Researcher: The target is an SDR family oxidoreductase from Paraburkholderia, possibly just one domain: MAGELKGKVAVVTGAASGIGLASTEALLAAGARVVLVDRDDAALTAICRQHGDAAIPLVVDLLDPTACSTVVPRVLEIAGQIDILHANAGTYVGGDLVDADTAAIDRMLNLNVNVVMKNIHDVLPHMIARRTGDIIVTSSLA

The starting design is a 71-residue minibinder: MRIFLVEASPENSPEVMKQVVRRIAEESSDDHVSIYAKSEETLEALKRLAERLAEENPELEGFPLIVVVSS

Predicted structure:
């Protein structure tokens, strides 16, 4: 596993905790450069200091549609390529679901699906042109 | 190009993601990989995602690729 992904660039959304952080750590351990996308600036800063130059923070609120569409272009500007996309952030809906009404729950679920689809939609032209790429989608339906 | 749909919990995610990364590190010229899900609901969600990806990306006709990594 060590070094097997050297020279690869991965993007992980929702990277500051949970499954996204686990993905980031596995990718870094395999030698990839990882762009960590999350809204939590302090958490990303801490993680990236721990992992050095291979871990690159990108602070974005993915629930803002304008900001969401900037992710792929900004990673391409930073790293020049995207070999692996882990579209994780769009499947997590925060703890306010306990207090939300049915319409609010429906809206949050639709936003999460749209974020995953937007990230995939934006990266596909790049991966298709290069005839290479791997996409990881986290399932919240289990 | 491969699409991995990962079913994981926060508790088992370090081991699941190691498996996914190992599979990514394997070279493959196969642009089509069938997906297998542990539950009927997850399988139906994966099928709907694959159909939407195929509709929105005609260049992928015939191979929206989804791989499930079991924990």
């Amino acid at each position: 596993m060590a070094g097997e992904l050297k020279g690869k660039v991965a993007v992980v959304t929702g990277a500051a905790s949970g499954i996204g952080l686990a993905s980031t750590e596995a990718l870094l351990a395999a030698g990839a450069r990882v762009v960590l996308v999350d809204r939590d600036d302090a958490a990303l800063t801490a993680i990236c200091r721990q992992h050095g130059d291979a871990a690159i923070p990108l602070v974005v609120d993915l629930l803002d549609p304008t900001a969401c569409s900037t992710v792929v272009p900004r990673v391409l500007e930073i790293a020049g390529q995207i070999d692996i996309l882990h579209a994780n952030a769009g499947t997590y809906v925060g703890g306010d679901l306990v207090d939300a009404d049915t319409a609010a729950i429906d809206r949050m679920l639709n936003l999460n699906v749209n974020v995953v689809m937007k990230n995939i939609h934006d990266v596909l032209p790049h991966m298709i042109a290069r005839r290479t790429g791997d996409i990881i989608v986290t399932s919240s339906l289990a | 190009m491969r699409i991995f749909l990962v079913e994981a919990s926060p508790e088992n995610s370090p081991e699941v993601m190691k498996q996914v990364v190992r599979r990514i590190a394997e070279e493959s010229s196969d642009d089509h990989v069938s997906i297998y899900a542990k539950s009927e609901e997850t399988l139906e969600a994966l099928k709907r995602l694959a159909e939407r990806l195929a509709e929105e990306n005609p260049e992928l006709e015939g191979f929206p690729l989804i791989v499930v990594v079991s924990s």

Where do they meet?

Modeller: The binder's first strand pairs with the target's backbone from Gly133 to Ser139. Its first helix lies against target Ile19, Ala22, Ala26 and Ile136, while its second helix and the following loop meet target Met117, Ile120 and Leu124. All structures and binding effects here, however believable, are computed rather than measured. Each variant is built on and compared with the incumbent, the best design so far.

Researcher: Binder Asn57, in that loop, only grazes target Leu124. Does Asn57Phe weaken or strengthen the grip?

Modeller: It is predicted to strengthen it, and becomes the incumbent. Phe57 rests against target His121 and Leu124, and binder Glu7, Ala45 and Arg48 also gain contacts. An aromatic ring probably covers this largely nonpolar helix face better than a small amide does.

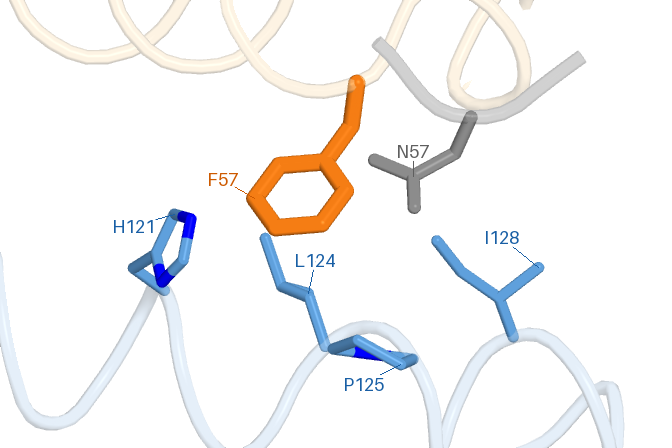
Asn57Phe beside target His121, Leu124, Pro125 and Ile128, with the old side chain gray, the new one orange and target residues blue. The close-ups each come from a single predicted structure, whose polar contacts are dashed; the text counts only contacts that most of the models share.

Researcher: Binder Ile3, in the first strand, brushes target Ile135 and Val137. Would Ile3Glu be worth keeping?

Modeller: No, predicted binding declines sharply. The binder cannot be placed reliably on the target, so there are no new contacts to interpret. Burying a charge beside those hydrophobic side chains is probably costly.

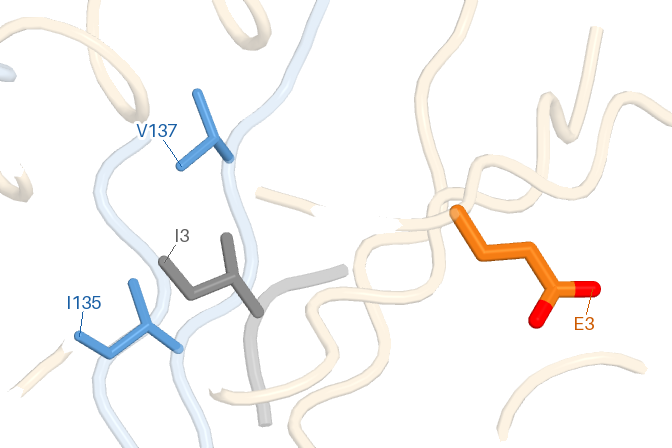
Ile3Glu laid onto the earlier design's pose, with target Ile135 and Val137.

Researcher: Binder Phe4 lies against target Asp134 and Ile136, and its backbone hydrogen-bonds to Ile135 and Val137. Is Phe4Arg better, worse or a tie?

Modeller: Worse, by prediction. Arg4 holds no lasting contact, the binder repositions, and binder Val6 loses its backbone bond to target Ser139. Arginine could in principle pair with Asp134, but its long, flexible chain seems a poor substitute for a ring here.

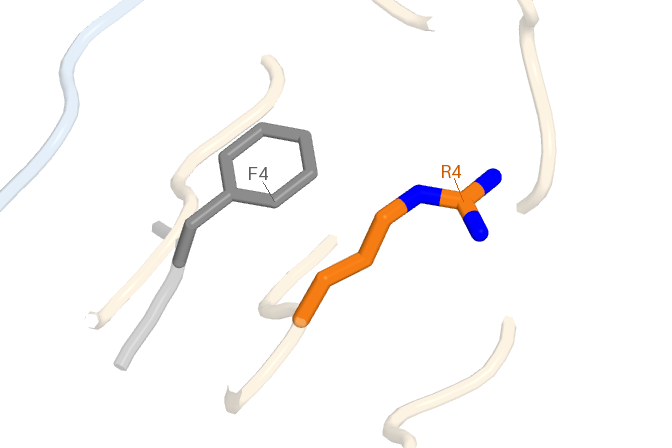
Phe4Arg, with the old binder laid onto the new pose and no target residue close enough to draw.

Researcher: Binder Leu53, in the second helix, touches target Met117. What's the likely effect of Leu53Arg?

Modeller: A predicted loss in binding. Arg53 does not settle against the target, and binder Ala45, Arg48 and Arg52 lose contacts, though Phe63 gains one. Methionine's greasy side chain probably suits leucine better than a charged partner.

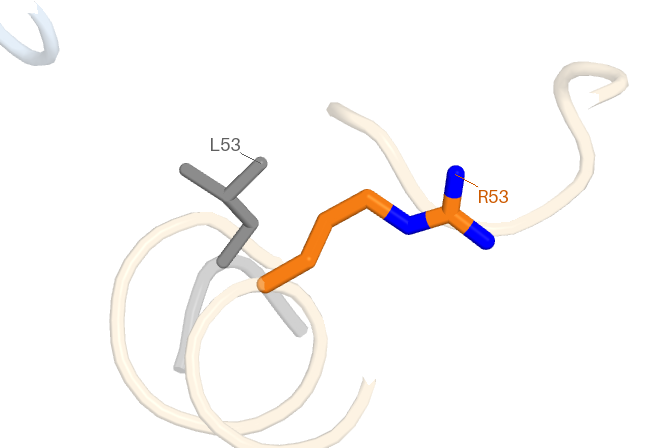
Leu53Arg, with the old binder laid onto the new pose and no target residue near enough to show.

Researcher: Binder Leu53 meets target Met117, and binder Phe57 meets His121 and Leu124. Do Leu53Tyr and Phe57Pro together hurt or help?

Modeller: They hurt, the prediction says. Neither new residue stays in contact, and the binder sits differently, with a new salt bridge from its Asp31 to target Arg131. Tyrosine may be too bulky, and proline removes the aromatic ring while constraining the backbone, but the blame cannot be divided.

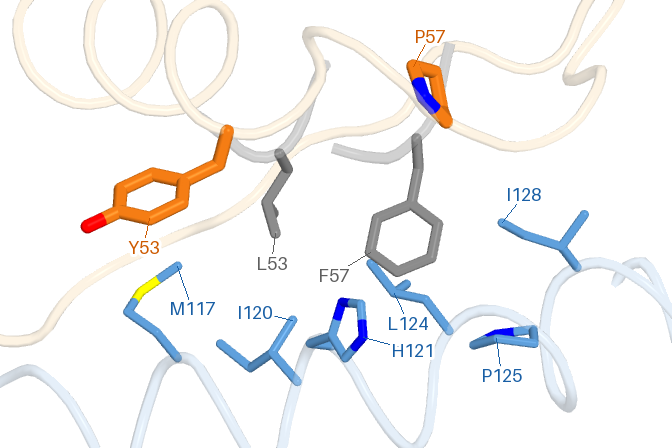
Leu53Tyr and Phe57Pro, with target Met117, Ile120, His121 and Leu124.

Researcher: Binder Ile3 lightly touches target Ile135 and Val137, while Ser34, in the second strand, has no regular partner. With Ile3Leu and Ser34Thr, should we expect improvement?

Modeller: Yes, improvement is expected, and both enter the incumbent. Leu3 fits more closely against target Ile135, while Thr34 stays out of contact. Binder Met1 and Arg2 gain interactions as the second helix sheds some. Leucine may offer a better shape while staying hydrophobic, although neither swap is isolated.

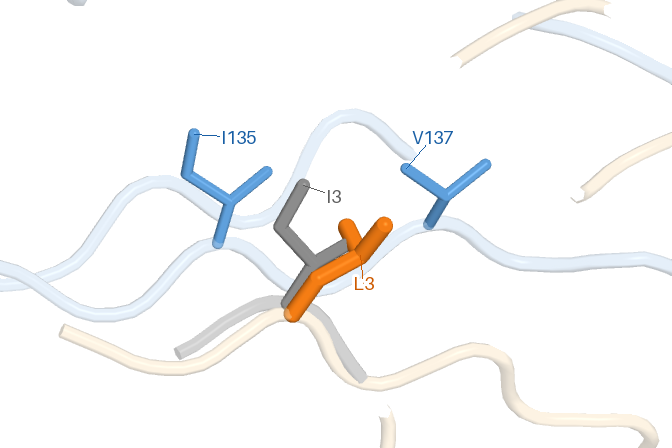
Ile3Leu beside target Ile135 and Val137.

Researcher: Binder Ala45, in the second helix, now has no consistent contact. Does Ala45Met weaken or strengthen the grip?

Modeller: Neither, the predicted grip is essentially unchanged, so the incumbent stays. Met45 reaches target Leu141, and binder Arg52 meets Val113. Touching a loop may not repay the cost of ordering a flexible side chain.

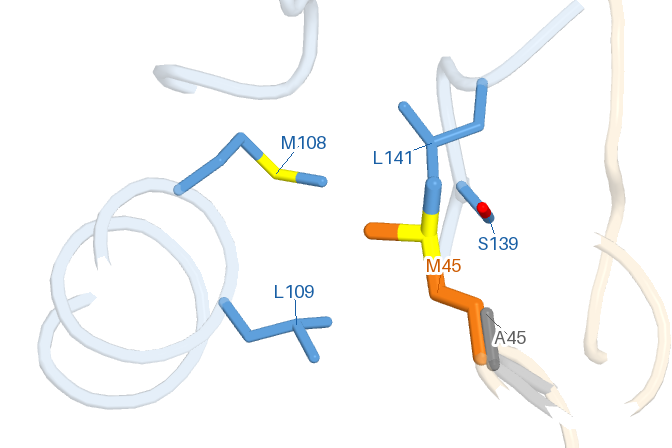
Ala45Met, with the old binder laid onto the new pose, near target Met108, Leu109, Ser139 and Leu141.

Researcher: Binder Phe4 covers target Asp134 and Ile136 within the strand pairing, while Glu41, in the second helix, is free of the target. Would Phe4Val with Glu41Met be worth keeping?

Modeller: No, modelled binding falls steeply. The binder moves, Val4 keeps none of the old contacts, and binder Val6 leaves target Ile136. Met41 merely skims target Leu141. Valine suits strands but may be too small to replace the ring, though Glu41Met could contribute to the loss.

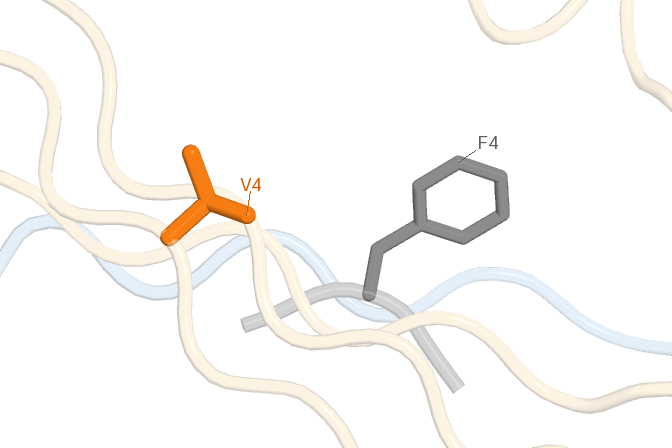
Phe4Val, with the old binder laid onto the new pose and no target residue within drawing range.

Researcher: In the binder's first helix, Val20 touches target Ile136, and Ile24 touches Ile84, Asp134 and Ile136. Leu46, in its second, grazes target Ser139. How would you tag Val20Gly, Ile24Val and Leu46Val together: better, worse or tie?

Modeller: Far worse, as predicted, with no trustworthy placement of the binder. All three swaps shrink hydrophobic side chains, and glycine also tends to destabilize helices. Lost cover over target Ile136 or a weakened binder fold could be responsible, and no swap can be singled out.

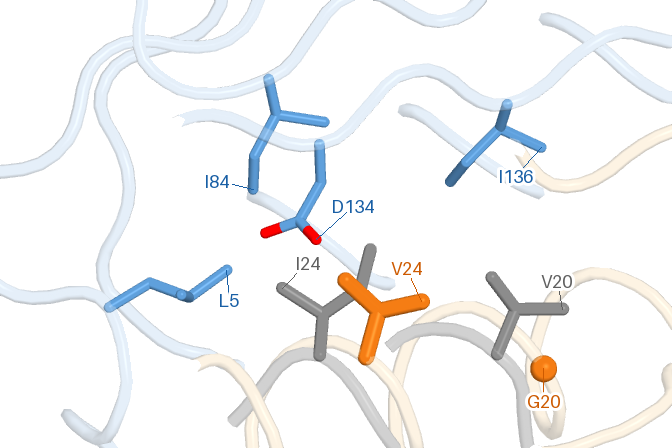
Ile24Val and Val20Gly, with target Leu5, Ile84, Asp134 and Ile136.

Researcher: Binder Lys18, in the first helix, just reaches target Ala26. What's the likely effect of Lys18Glu?

Modeller: Likely a loss in predicted binding. Glu18 brushes target Met1 and Ala26, and binder Glu56 loses target Met117. Charge reversal may matter, but these contacts don't explain the result.

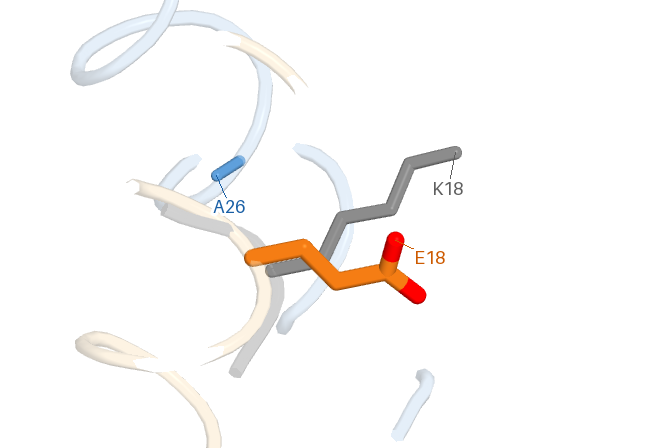
Lys18Glu beside target Ala26.

Researcher: Binder Arg2, in the first strand, makes backbone bonds to target Gly133, Asp134 and Ile135, and lies against Asp134 in a salt bridge. Does Arg2Phe hurt or help?

Modeller: It is predicted to hurt. Phe2 keeps the backbone bonds and still touches target Asp134, but cannot form the salt bridge. Other contacts change too, including binder Phe4 leaving Asp134, yet the missing charge pair is the simplest explanation.

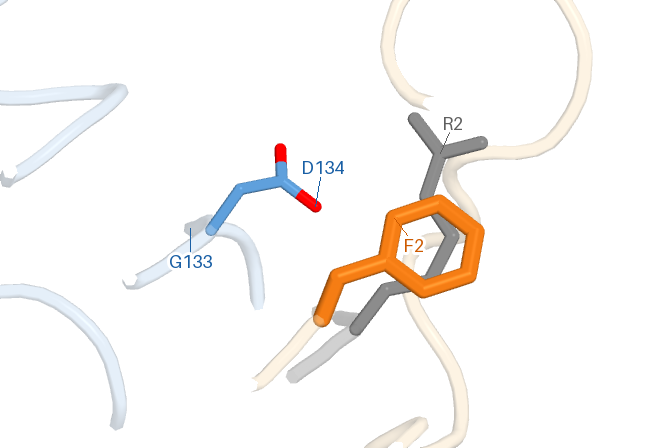
Arg2Phe with target Gly133 and Asp134.

Researcher: Binder Glu7, in the first strand, skims target Ser139, and Arg48, in the second helix, now lacks a stable partner. Should Glu7Asn with Arg48Met improve the binder?

Modeller: No, expect no meaningful change, and neither is kept. Asn7 glances off target Ser139 and Leu141, while Met48 finds no partner. Both positions seem peripheral.

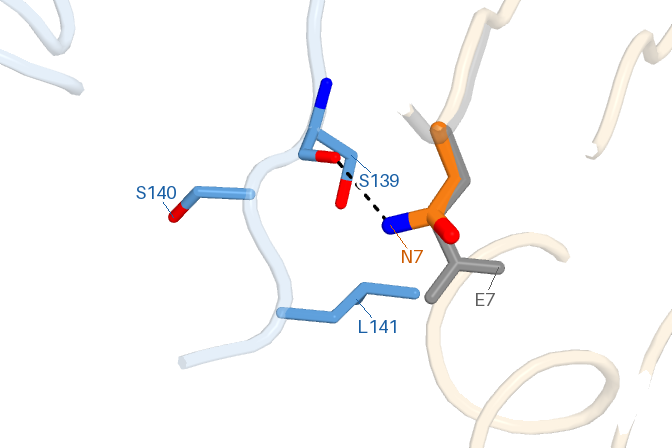
Glu7Asn near target Ser139, Ser140 and Leu141.

Researcher: Binder Phe4 sits against target Asp134 and Ile136, its backbone bonded to Ile135 and Val137. Does Phe4His weaken or strengthen the grip?

Modeller: It strengthens the predicted grip greatly and joins the incumbent. His4 preserves those contacts and adds a hydrogen bond to target Asp134, while binder Met1 trades some contacts for target Ile135. This site borders both an acid and a hydrophobic side chain. Histidine probably serves both, retaining the flat ring that arginine and valine lack while offering a polar nitrogen that phenylalanine lacks.

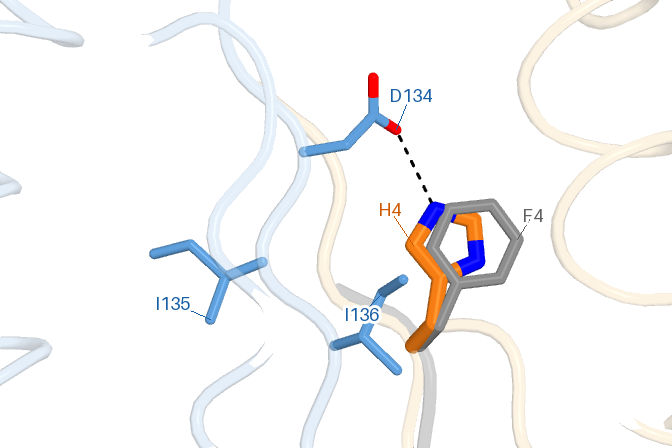
Phe4His with target Asp134, Ile135 and Ile136.

Researcher: Binder Lys47, in the second helix, and Glu61, in the following loop, make no sustained contact. Would Lys47Glu with Glu61Arg be worth keeping?

Modeller: Not especially; computed binding barely changes, so the incumbent stands. Neither new residue engages the target, and binder Met1 slips off target Ile135. These opposite charge reversals probably occur in solvent, and they leave the net charge unchanged.

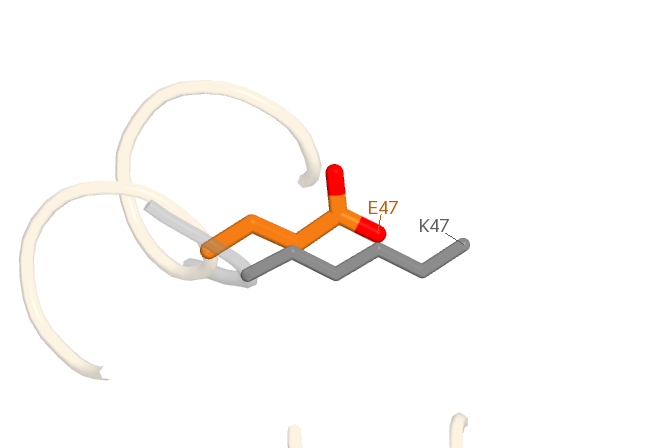
Lys47Glu, with no target residue close enough to draw.

Researcher: Binder Lys18 still has only slight contact with target Ala26. Is Lys18Arg better, worse or a tie?

Modeller: A predicted tie, so lysine stays. Arg18 grazes the same alanine. Given the decline with glutamate, this position may prefer positive charge, though no charged partner is evident.

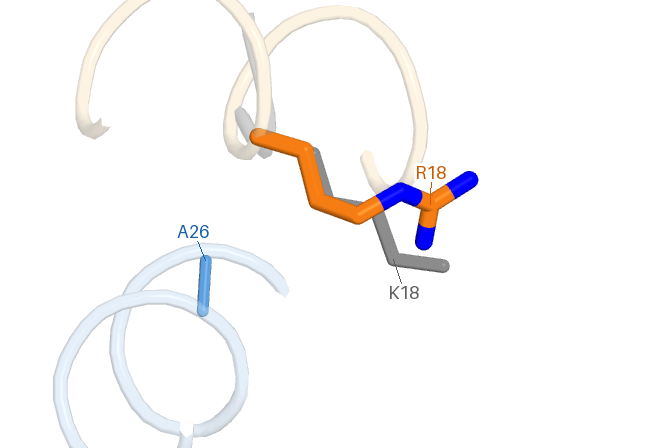
Lys18Arg beside target Ala26.

Researcher: Binder Glu26, in the first helix, has no settled partner. In the binder's loop, Glu59 touches target Ile128 and Leu60 brushes Leu124. What's the likely effect of Glu26Arg, Glu59Val and Leu60Phe?

Modeller: A predicted gain, and all three are kept. Arg26 forms a salt bridge with target Glu4, Val59 contacts target Leu124 and Ile128, and Phe60 rests against Leu124. Binder Met1 also regains target Ile128 while leaving Ile135. Charge pairing and fuller hydrophobic cover are both plausible reasons, but their shares are unknown.

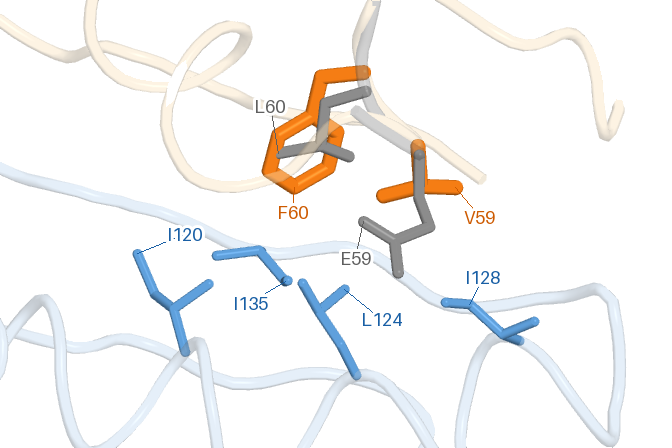
Glu59Val and Leu60Phe, with the old binder laid onto the new pose, near target Ile120, Leu124, Ile128 and Ile135.

Researcher: Which design is best overall?

Modeller: That last variant, carrying Ile3Leu, Phe4His, Glu26Arg, Ser34Thr, Asn57Phe, Glu59Val and Leu60Phe. It is predicted to bind far better than the start, with a confidently modelled interface. Its sequence is: MRLHLVEASPENSPEVMKQVVRRIARESSDDHVTIYAKSEETLEALKRLAERLAEEFPVFEGFPLIVVVSS

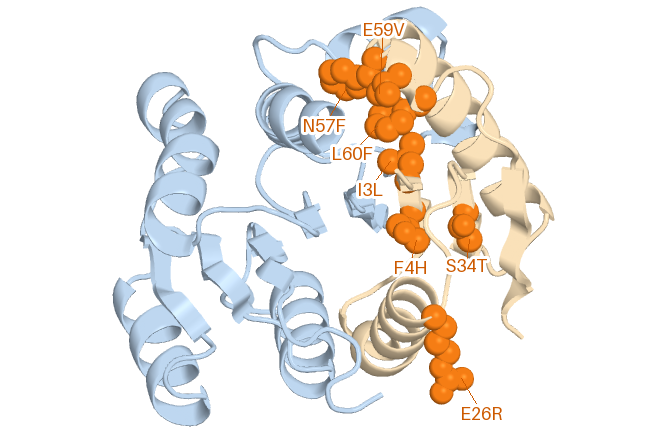
The whole final complex, with the target pale blue, the binder pale orange and side chains that differ from the start as orange spheres.

Researcher: What does this target want from a binder?

Modeller: The predictions favor a strand paired along target Gly133 to Ser139, with side chains matched to their neighbors. Binder arginine at position 2 and histidine at 4 engage target Asp134, while a hydrophobic residue at 3 meets Ile135.

Around that strand, they favor nonpolar cover: binder Val20 and Ile24 over target Ile136, binder Leu53 against Met117, and binder Phe57 against His121 and Leu124. Binder Val59, Phe60 and Arg26 are supported only as a group.

They disfavor glutamate at binder positions 3 and 18, arginine at 4 and 53, losing the charge at 2, and shrinking the hydrophobic side chains at 20, 24 and 46 together. The swaps tried at 7, 45, 47, 48 and 61 offer little predicted benefit, even where they add a contact.